The target is a bacterial glutaredoxin: MTVKVYSTPTCPWCDRVKKYLGELGVEFEEVDVSADRAAAMEMVRKTHQMGVPVVEIGDRFIVGYNPEAIEEALRAESLL

The starting binder is an antibody Fv: VH: EVQLVQSGAEVKKPGASVKVSCKASGYTFTNYGMHWVRQAPGQGLEWIGGIILLIDEPIYRRKFQGRVTMTADTSTSTVYMELSSLRSEDTAVYYCAREYFGSLDYWGQGTLVTVSS VL: DVQVTQSPSSLSASVGDRVTITCRSSQSIDDSDDEIRISWYLHKPGKAPQLLIYEISKRASGVPDRFSGSGSGTDFTLTISSLQPEDFATYYCMQNYDFKYTFGQGTKVEIK

Modelled complex:
């Protein structure tokens, strides 16, 4: 089970999401969508929008900095 | 505040090209798509194409493929649309519009392009 | 290409009337794997179009609650529950499918 954070190097809200997950003690994989076109397109297809951050937890894709939705998804996957 | 400011009106002759700019401010430029929509006199809105700024990838309506080029300059937060081989039927107001959740939530003020001999 | 057809092409109504505009797509957009969005726009001469409804039924910021959207499958509806003088405009639906956009032909709403 992998938590993924779709991000770019110059995204302040991506940095906040990663910091927040770190504070929760949750391990995650970073996906740099500016360097990985296939990952970028998959993110856009799954979320129907073109921005980062996006947090993938199980089958859920959480758009933006949304601690409440992130925690709900983490609990649903027993990662909290 | 989100703003999209377009370049001024243009008058062109048939066969020429036009390049319209759209400068964005008030948001993270690359987190959104940017699209171009036009309205010819007496006609409805017509989508021309857009650009996925995150990966610098344009997508054009088939009708315009080969005549339109959409580019961006991230350092100035500006999108450009160039339309070549102009015809009288290309006379229209051209709008840039920001994409969010499959919709166009903010629009530029429009740029009138007139093609006449 | 997806075709999007609006009905009616024009209508006349009085202030206070309930107005309904429909939008039909040539292709179903309810599939959970599809990247389909329906949105509605208001357009007045000399002004930029204005987003009213996105994702079928969500009101854009600052849009009065008299505007609502609904629908599924191939059929979608914009409703103005009580028409106001400022609502005299042309209305467009737009379908987003696979990063390509298609506008309906527009519906002109005129005050009777």
């Amino acid at each position: 089970m992998t938590v993924k954070v779709y991000s770019t190097p110059t995204c302040p809200w991506c940095d906040r999401v990663k910091k927040y997950l770190g504070e929760l003690g949750v391990e995650f994989e970073e996906v740099d969508v500016s360097a990985d076109r296939a990952a970028a397109m998959e993110m856009v297809r799954k979320t129907h929008q073109m921005g980062v951050p996006v947090v993938e937890i199980g089958d859920r894709f959480i758009v933006g900095y949304n601690p409440e939705a992130i925690e709900e998804a983490l609990r649903a996957e027993s990662l909290l | 505040e989100v703003q999209l400011v377009q370049s001024g009106a243009e008058v062109k002759k048939p066969g020429a090209s036009v390049k319209v700019s759209c400068k964005a401010s008030g948001y993270t430029f690359t987190n959104y798509g940017m699209h171009w929509v036009r309205q010819a006199p007496g006609q409805g809105l017509e989508w021309i194409g857009g650009i996925i700024l995150l990966i610098d990838e344009p997508i054009y309506r088939r009708k315009f493929q080969g005549r339109v080029t959409m580019t961006a300059d991230t350092s100035t937060s500006t999108v450009y649309m160039e339309l070549s081989s102009l015809r009288s039927e290309d006379t229209a107001v051209y709008y840039c519009a920001r994409e969010y959740f499959g919709s166009l939530d903010y629009w530029g003020q429009g740029t009138l392009v007139t093609v006449s001999s | 290409d997806v075709q999007v057809t609006q009905s009616p092409s024009s209508l006349s109504a009085s202030v206070g009337d309930r107005v309904t505009i429909t939008c039909r797509s040539s292709q179903s957009i309810d599939d959970s794997d599809d990247e389909i969005r329906i949105s509605w726009y208001l357009h007045k001469p000399g002004k930029a179009p204005q987003l009213l409804i996105y994702e079928i039924s969500k009101r854009a910021s600052g849009v009065p609650d008299r505007f609502s959207g609904s629908g599924s499958g191939t059929d979608f509806t914009l409703t103005i529950s009580s028409l106001q003088p400022e609502d005299f405009a042309t209305y467009y639906c737009m379908q987003n499918y696979d990063f390509k956009y298609t506008f309906g032909q527009g519906t002109k709403v005129e005050i009777k």

Binder residues carry the prefix H: (heavy chain) or L: (light chain), target residues have none, and numbering is sequential along each chain. Every structure and binding outcome here is computed, not measured.

The site spans a helical stretch of the target and the loop from H48 to V52. Initially, CDR-H2 lies against V33, R37, M41 and M50, while H:N31 meets V52 and CDR-H3 reaches M50 and V63. From the light chain, L:R37 rests on H48 and L:F99 on V44 and M50. Each candidate is built from and compared with the baseline, the best design so far.

## Candidate 1: H:G33 and L:D34

H:G33->Y with L:D34->N, set against the baseline, leaves the predicted advantage with the baseline. Beforehand, H:G33 grazes M50 and L:D34 grazes H48. The candidate has no reliable pose, so its contacts cannot be read. Tyrosine may need room that glycine does not, but this pairing cannot separate the swaps.

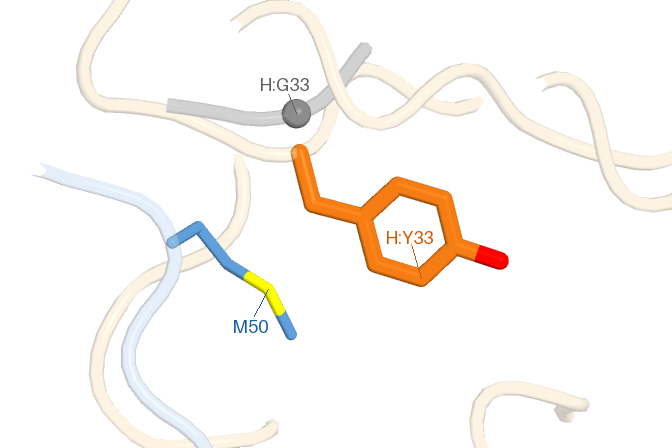
H:G33->Y beside target M50, with the old side chain gray, the new one orange and target residues blue, as in all close-ups. Each close-up shows one of several predicted models, with close polar atoms joined by dashes; the text counts only contacts that most of the models share.

## Candidate 2: H:I55

For H:I55->E, the computed verdict is strongly detrimental. The isoleucine, in CDR-H2, lies against R37 and M41, whereas the glutamate candidate cannot be placed with confidence. An acid near an arginine might look attractive, but the methionine and the arginine's hydrocarbon stem probably suit a nonpolar partner.

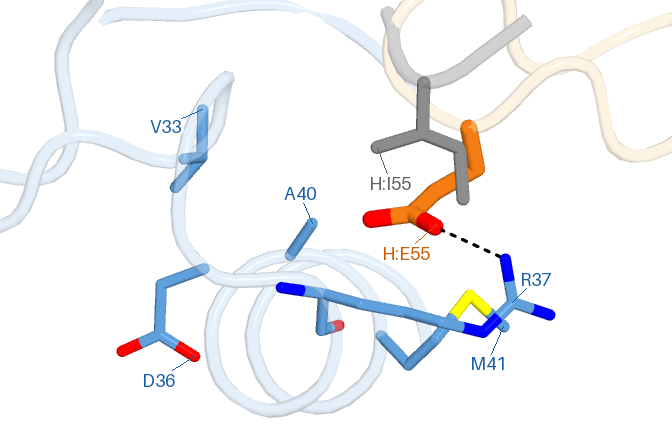
H:I55->E with target V33, D36, R37, A40 and M41.

## Candidate 3: H:F101 and L:N96

The swaps here are H:F101->A and L:N96->A, and predicted binding improves. In CDR-H3, phenylalanine rests on V63, while alanine only brushes Q49 and V63. Position L:96 makes no steady target contact in either form. Elsewhere, L:Y101 gains packing against M50 and H:E57 loses its salt bridge to R37. Smaller side chains may let the loops settle differently, though neither swap can be credited alone. Both enter the baseline.

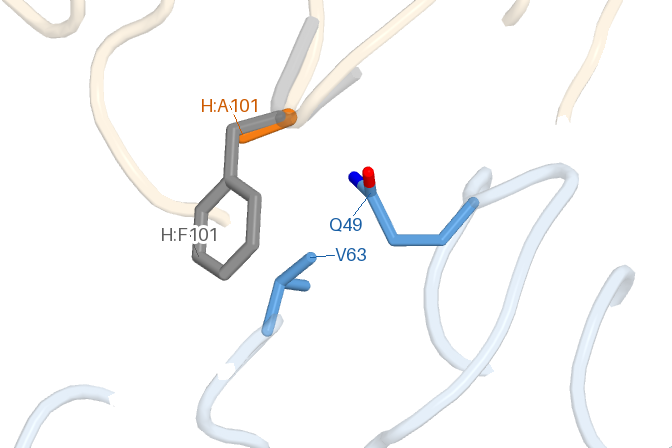
H:F101->A near target Q49 and V63, with the old binder laid onto the new pose.

## Candidate 4: L:D34

Introduced into this binder, L:D34->A is a predicted improvement for binding. The CDR-L1 aspartate hardly reaches H48, but alanine packs against it, and L:D98 gains a hydrogen bond to the same histidine. A small nonpolar group plausibly approaches more easily than a carboxylate that must shed water. The swap is kept.

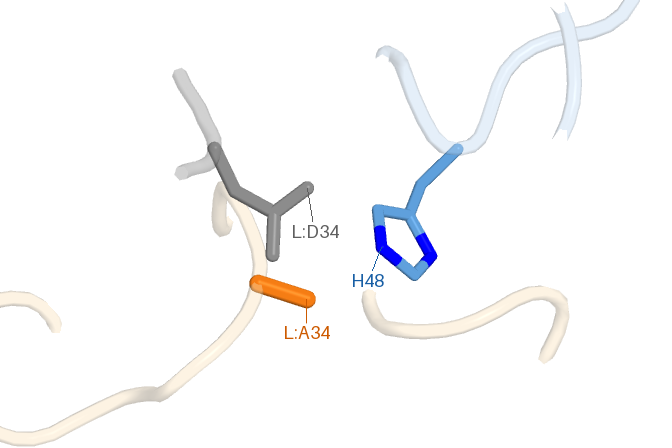
L:D34->A beside target H48, with the old binder laid onto the new pose.

## Candidate 5: H:N31 and H:A101

Together, H:N31->T and H:A101->H are predicted to make the Fv bind worse. In the baseline, H:N31 hydrogen-bonds to T8 and the T10 backbone, and meets V52 through both packing and a backbone hydrogen bond. Threonine merely skims M50, G51 and V52, while the new histidine only brushes H48 and Q49. The pose shifts, and H:H35 leaves M50. Losing the asparagine's network is a likely cause, although the swaps are not isolated.

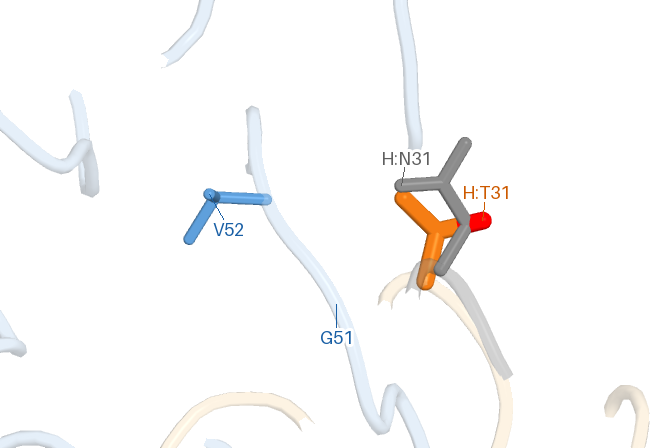
H:N31->T near target G51 and V52, with the old binder laid onto the new pose.

## Candidate 6: H:G33

Between H:G33->I and the baseline, the modelled advantage goes to the baseline. Glycine sits lightly against M50, whereas isoleucine packs against V44 in a shifted pose. Contacts appear elsewhere, including the H:E57 salt bridge, but CDR-H1 loses hydrogen bonds to T8 and T10. The added bulk seems to fit only by displacing the binder.

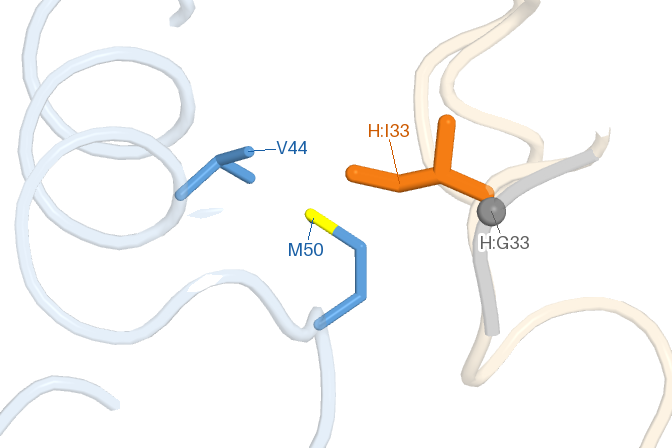
H:G33->I with target V44 and M50, the old binder laid onto the new pose.

## Candidate 7: H:I52 and L:Y101

The candidate carrying H:I52->N and L:Y101->F is predicted to be much poorer. In the baseline, H:I52 covers V44 and M50, and L:Y101 also leans on M50. No dependable pose emerges after the swaps. A polar amide probably suits this hydrophobic patch badly, but losing the tyrosine hydroxyl may also matter.

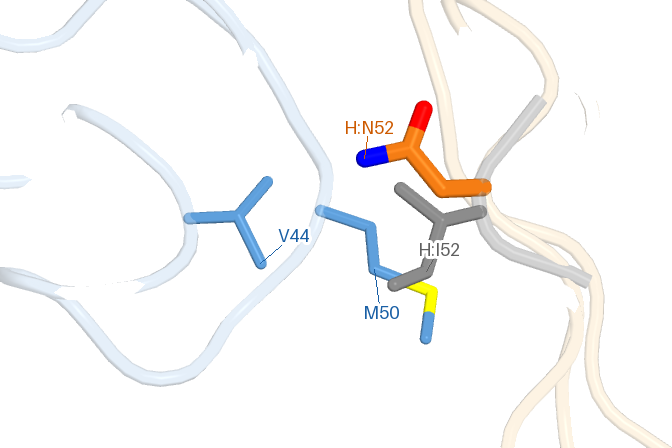
H:I52->N beside target V44 and M50.

## Candidate 8: H:G102

The swap in question is H:G102->S, and predicted binding worsens. This CDR-H3 glycine just reaches Q49, while serine forms a hydrogen bond to the H48 backbone. However, L:R37 loses its own bond to that backbone and its packing against Q49, and L:D98 releases H48. The new hydrogen bond appears to compete with a more useful arrangement.

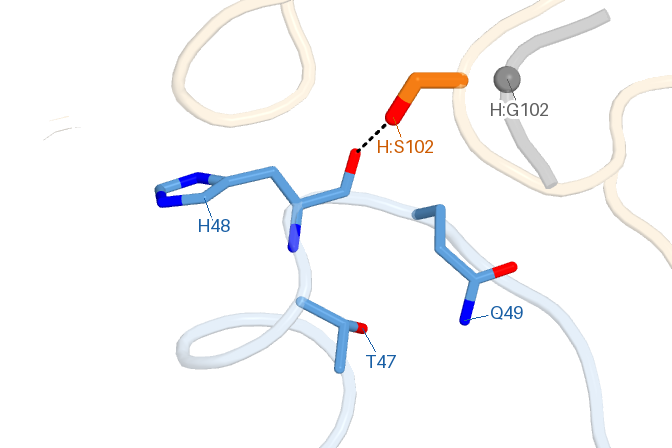
H:G102->S with target T47, H48 and Q49.

## Candidate 9: L:A34

Placed in CDR-L1, L:A34->N is a setback for predicted binding. Alanine lies against H48, but asparagine holds no steady contact. Although L:R37 gains packing on H48, the heavy chain loses hydrogen bonds to T8 and T10. Since alanine outperforms both aspartate and neutral asparagine, its advantage probably involves small size or nonpolar character as well as any effect of charge.

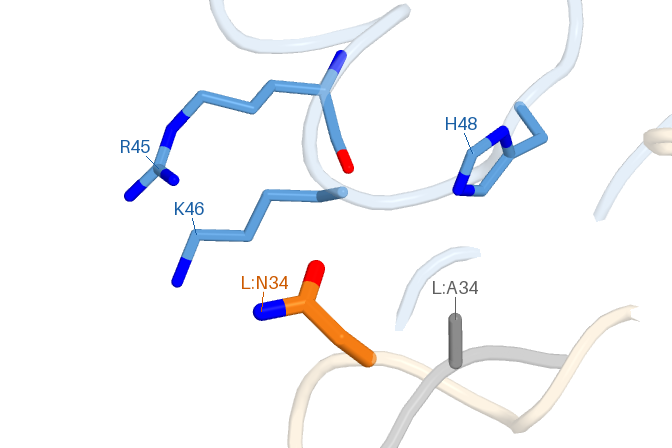
L:A34->N near target R45, K46 and H48.

## Candidate 10: H:H35 and H:I52

With H:H35->W and H:I52->W, the Fv is expected to bind far worse. Both original residues touch M50, and H:I52 also meets V44. The candidate yields no trustworthy pose. Two indole rings likely overfill the space around the methionine, though either might be responsible alone.

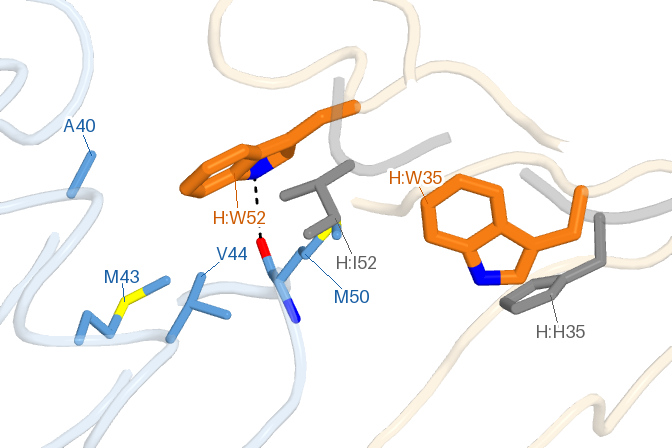
H:H35->W and H:I52->W with target A40, M43, V44 and M50.

## Candidate 11: L:F99 and L:Y101

Comparing L:F99->H plus L:Y101->F with the baseline gives the baseline a large predicted advantage. L:F99 spreads across V44, H48, Q49 and M50, whereas histidine meets V44 and R45. At L:101, phenylalanine fails to keep tyrosine's contact with M50. Hydrogen bonds from L:R37 and L:D98 to H48 also disappear. CDR-L3 seems to lose its hold on the target loop. Candidate 7 shares L:Y101->F, but neither candidate isolates it.

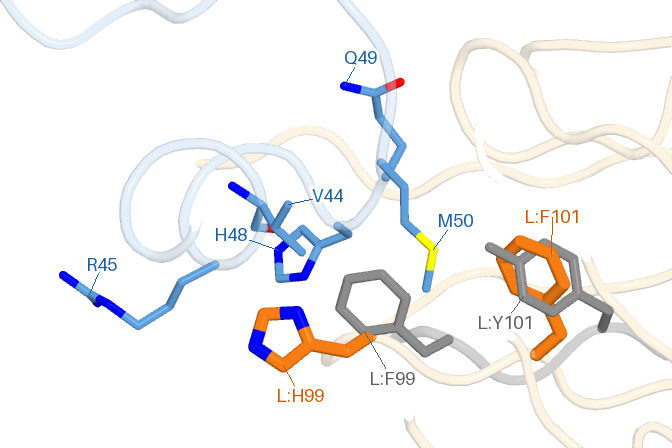
L:F99->H and L:Y101->F with target V44, R45, H48, Q49 and M50.

## Candidate 12: H:I51 and L:E35

For H:I51->Y with L:E35->S, the computed verdict is roughly neutral. Either side chain at H:51 only grazes M50, and serine gives up the glutamate's faint touch on H48. Other contacts trade places: H:E99 gains Q49, for example, while L:F99 loses Q49 and M50. Both swapped positions appear peripheral, and the baseline stays unchanged.

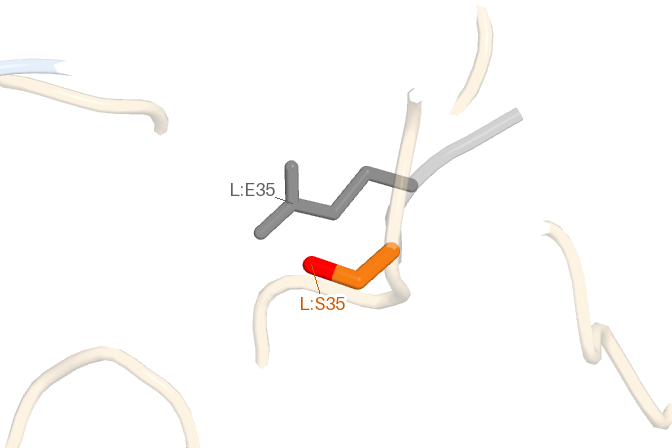
L:E35->S, with no target residue close enough to be drawn.

## Candidate 13: H:I55

Here the swap is H:I55->Y, and modelled binding worsens sharply. Like isoleucine, tyrosine packs against R37, A40 and M41, and it hydrogen-bonds to the backbones of V33 and R37. These local contacts do not explain the result. Across the interface, however, L:R37 loses its grip on T47, H48 and Q49, suggesting that accommodating the larger ring costs the light chain its fit.

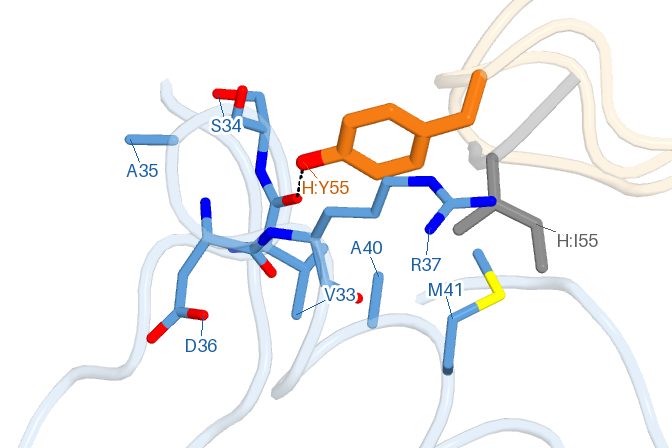
H:I55->Y with target V33 through R37, A40 and M41.

## Candidate 14: H:L54

Introduced into CDR-H2, H:L54->I is a large improvement in predicted binding. Leucine packs only against V33, while isoleucine reaches T8, V33, S34, G51 and V52. H:N31 also gains C11 and the H:E57 salt bridge returns, although some light-chain contacts with H48 are lost. The side chains are isomers, so shape is the likely explanation: branching nearer the backbone seems to fit this surface better. The swap joins the baseline.

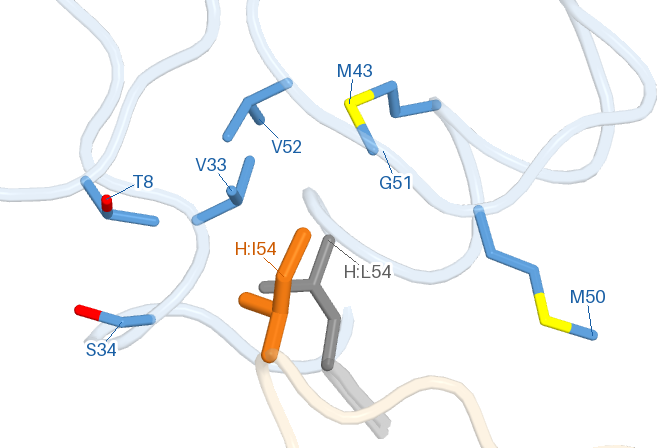
H:L54->I with target T8, V33, S34, M43, M50, G51 and V52.

## Candidate 15: L:I29 and L:D33

L:I29->P and L:D33->S together make the Fv bind better in the prediction. Aspartate only skims K46, whereas serine packs against it and hydrogen-bonds to H48. The backbones of L:S32 and L:A34 now bond to K46, and L:A34 meets T47. Position L:29 has no steady target contact before or after. Proline may shape CDR-L1 while the smaller serine lets it approach, but their contributions cannot be separated. Both are carried forward.

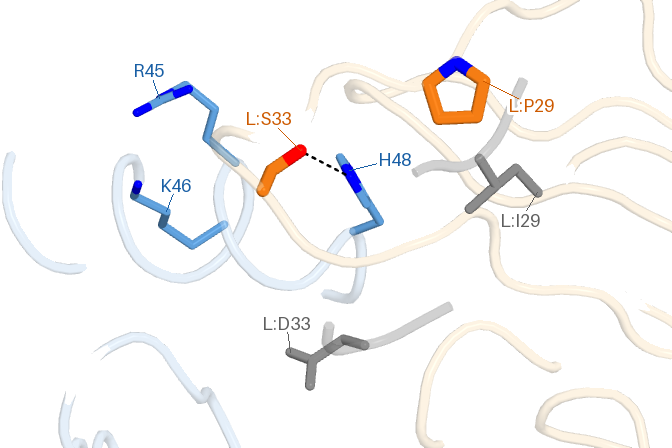
L:I29->P and L:D33->S with target R45, K46 and H48, the old binder laid onto the new pose.

## Candidate 16: H:G33

H:G33->V against the baseline gives a wide predicted advantage to the baseline. Glycine lightly touches M50, and with valine no convincing pose is found. Even this modest branched side chain may crowd the methionine or strain the CDR-H1 backbone.

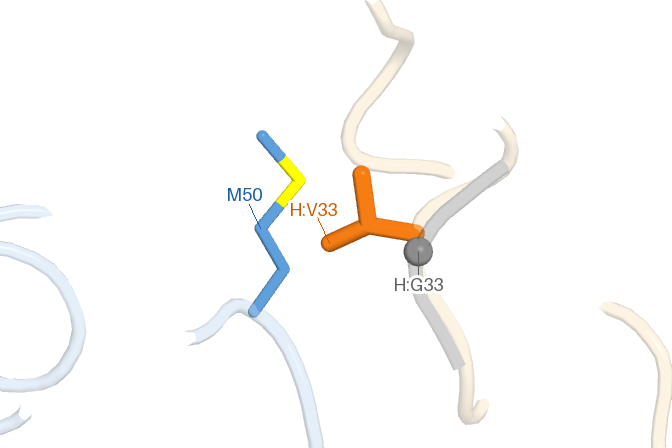
H:G33->V beside target M50, with the candidate laid onto the earlier design's pose.

## Candidate 17: H:G33

The computed verdict on H:G33->L is strongly detrimental. Glycine's slight contact with M50 gives way to a complex too uncertain to interpret. Leucine branches farther from the backbone than valine or isoleucine, yet all three lose to glycine. Added bulk is the likelier common problem, although the penalty does not simply follow size.

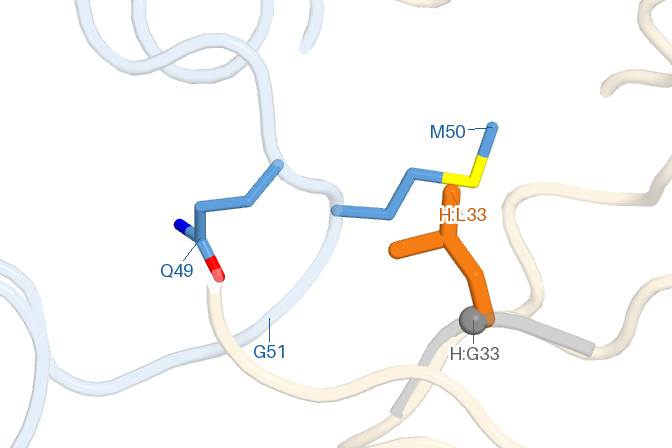
H:G33->L near target Q49, M50 and G51, with the candidate laid onto the earlier design's pose.

## The resulting design

Candidate 15 is the best overall, with predicted binding far better than the start and a confidently modelled interface. It carries H:L54->I, H:F101->A, L:I29->P, L:D33->S, L:D34->A and L:N96->A.

Its sequence is: VH: EVQLVQSGAEVKKPGASVKVSCKASGYTFTNYGMHWVRQAPGQGLEWIGGIILIIDEPIYRRKFQGRVTMTADTSTSTVYMELSSLRSEDTAVYYCAREYAGSLDYWGQGTLVTVSS VL: DVQVTQSPSSLSASVGDRVTITCRSSQSPDDSSAEIRISWYLHKPGKAPQLLIYEISKRASGVPDRFSGSGSGTDFTLTISSLQPEDFATYYCMQAYDFKYTFGQGTKVEIK

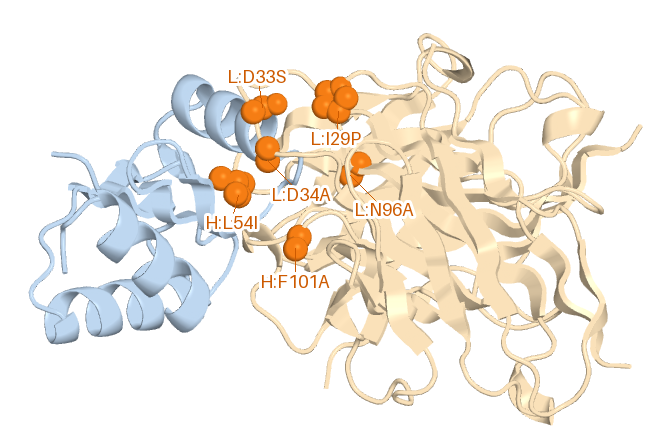
The whole final complex, with the target pale blue, the binder pale orange and side chains that differ from the start as orange spheres.

## What this target wants

The predictions favor a closely fitted, largely hydrophobic center around M50 and V44, built from H:H35, H:I52, H:E99, L:F99 and L:Y101, with glycine at H:33 apparently leaving room. Beside it, they favor isoleucine at H:54 against T8, V33, S34 and V52, and at H:55 against R37, A40 and M41.

At the edges, the favored design relies on hydrogen bonds. H:N31 engages T8, T10 and V52, while small, uncharged residues at L:33 and L:34 join L:R37 and L:D98 along K46 to Q49. The H:E57 salt bridge also appears in poorer candidates, so it is a weak guide by itself.

The predictions argue against bulk at H:33, glutamate or tyrosine at H:55, aspartate or asparagine at L:34, and serine at H:102. Paired swaps also caution, less specifically, against replacing H:N31, placing polar or oversized groups around M50, and altering L:F99 and L:Y101. Above all, they favor weighing any new contact against what it displaces elsewhere in the interface.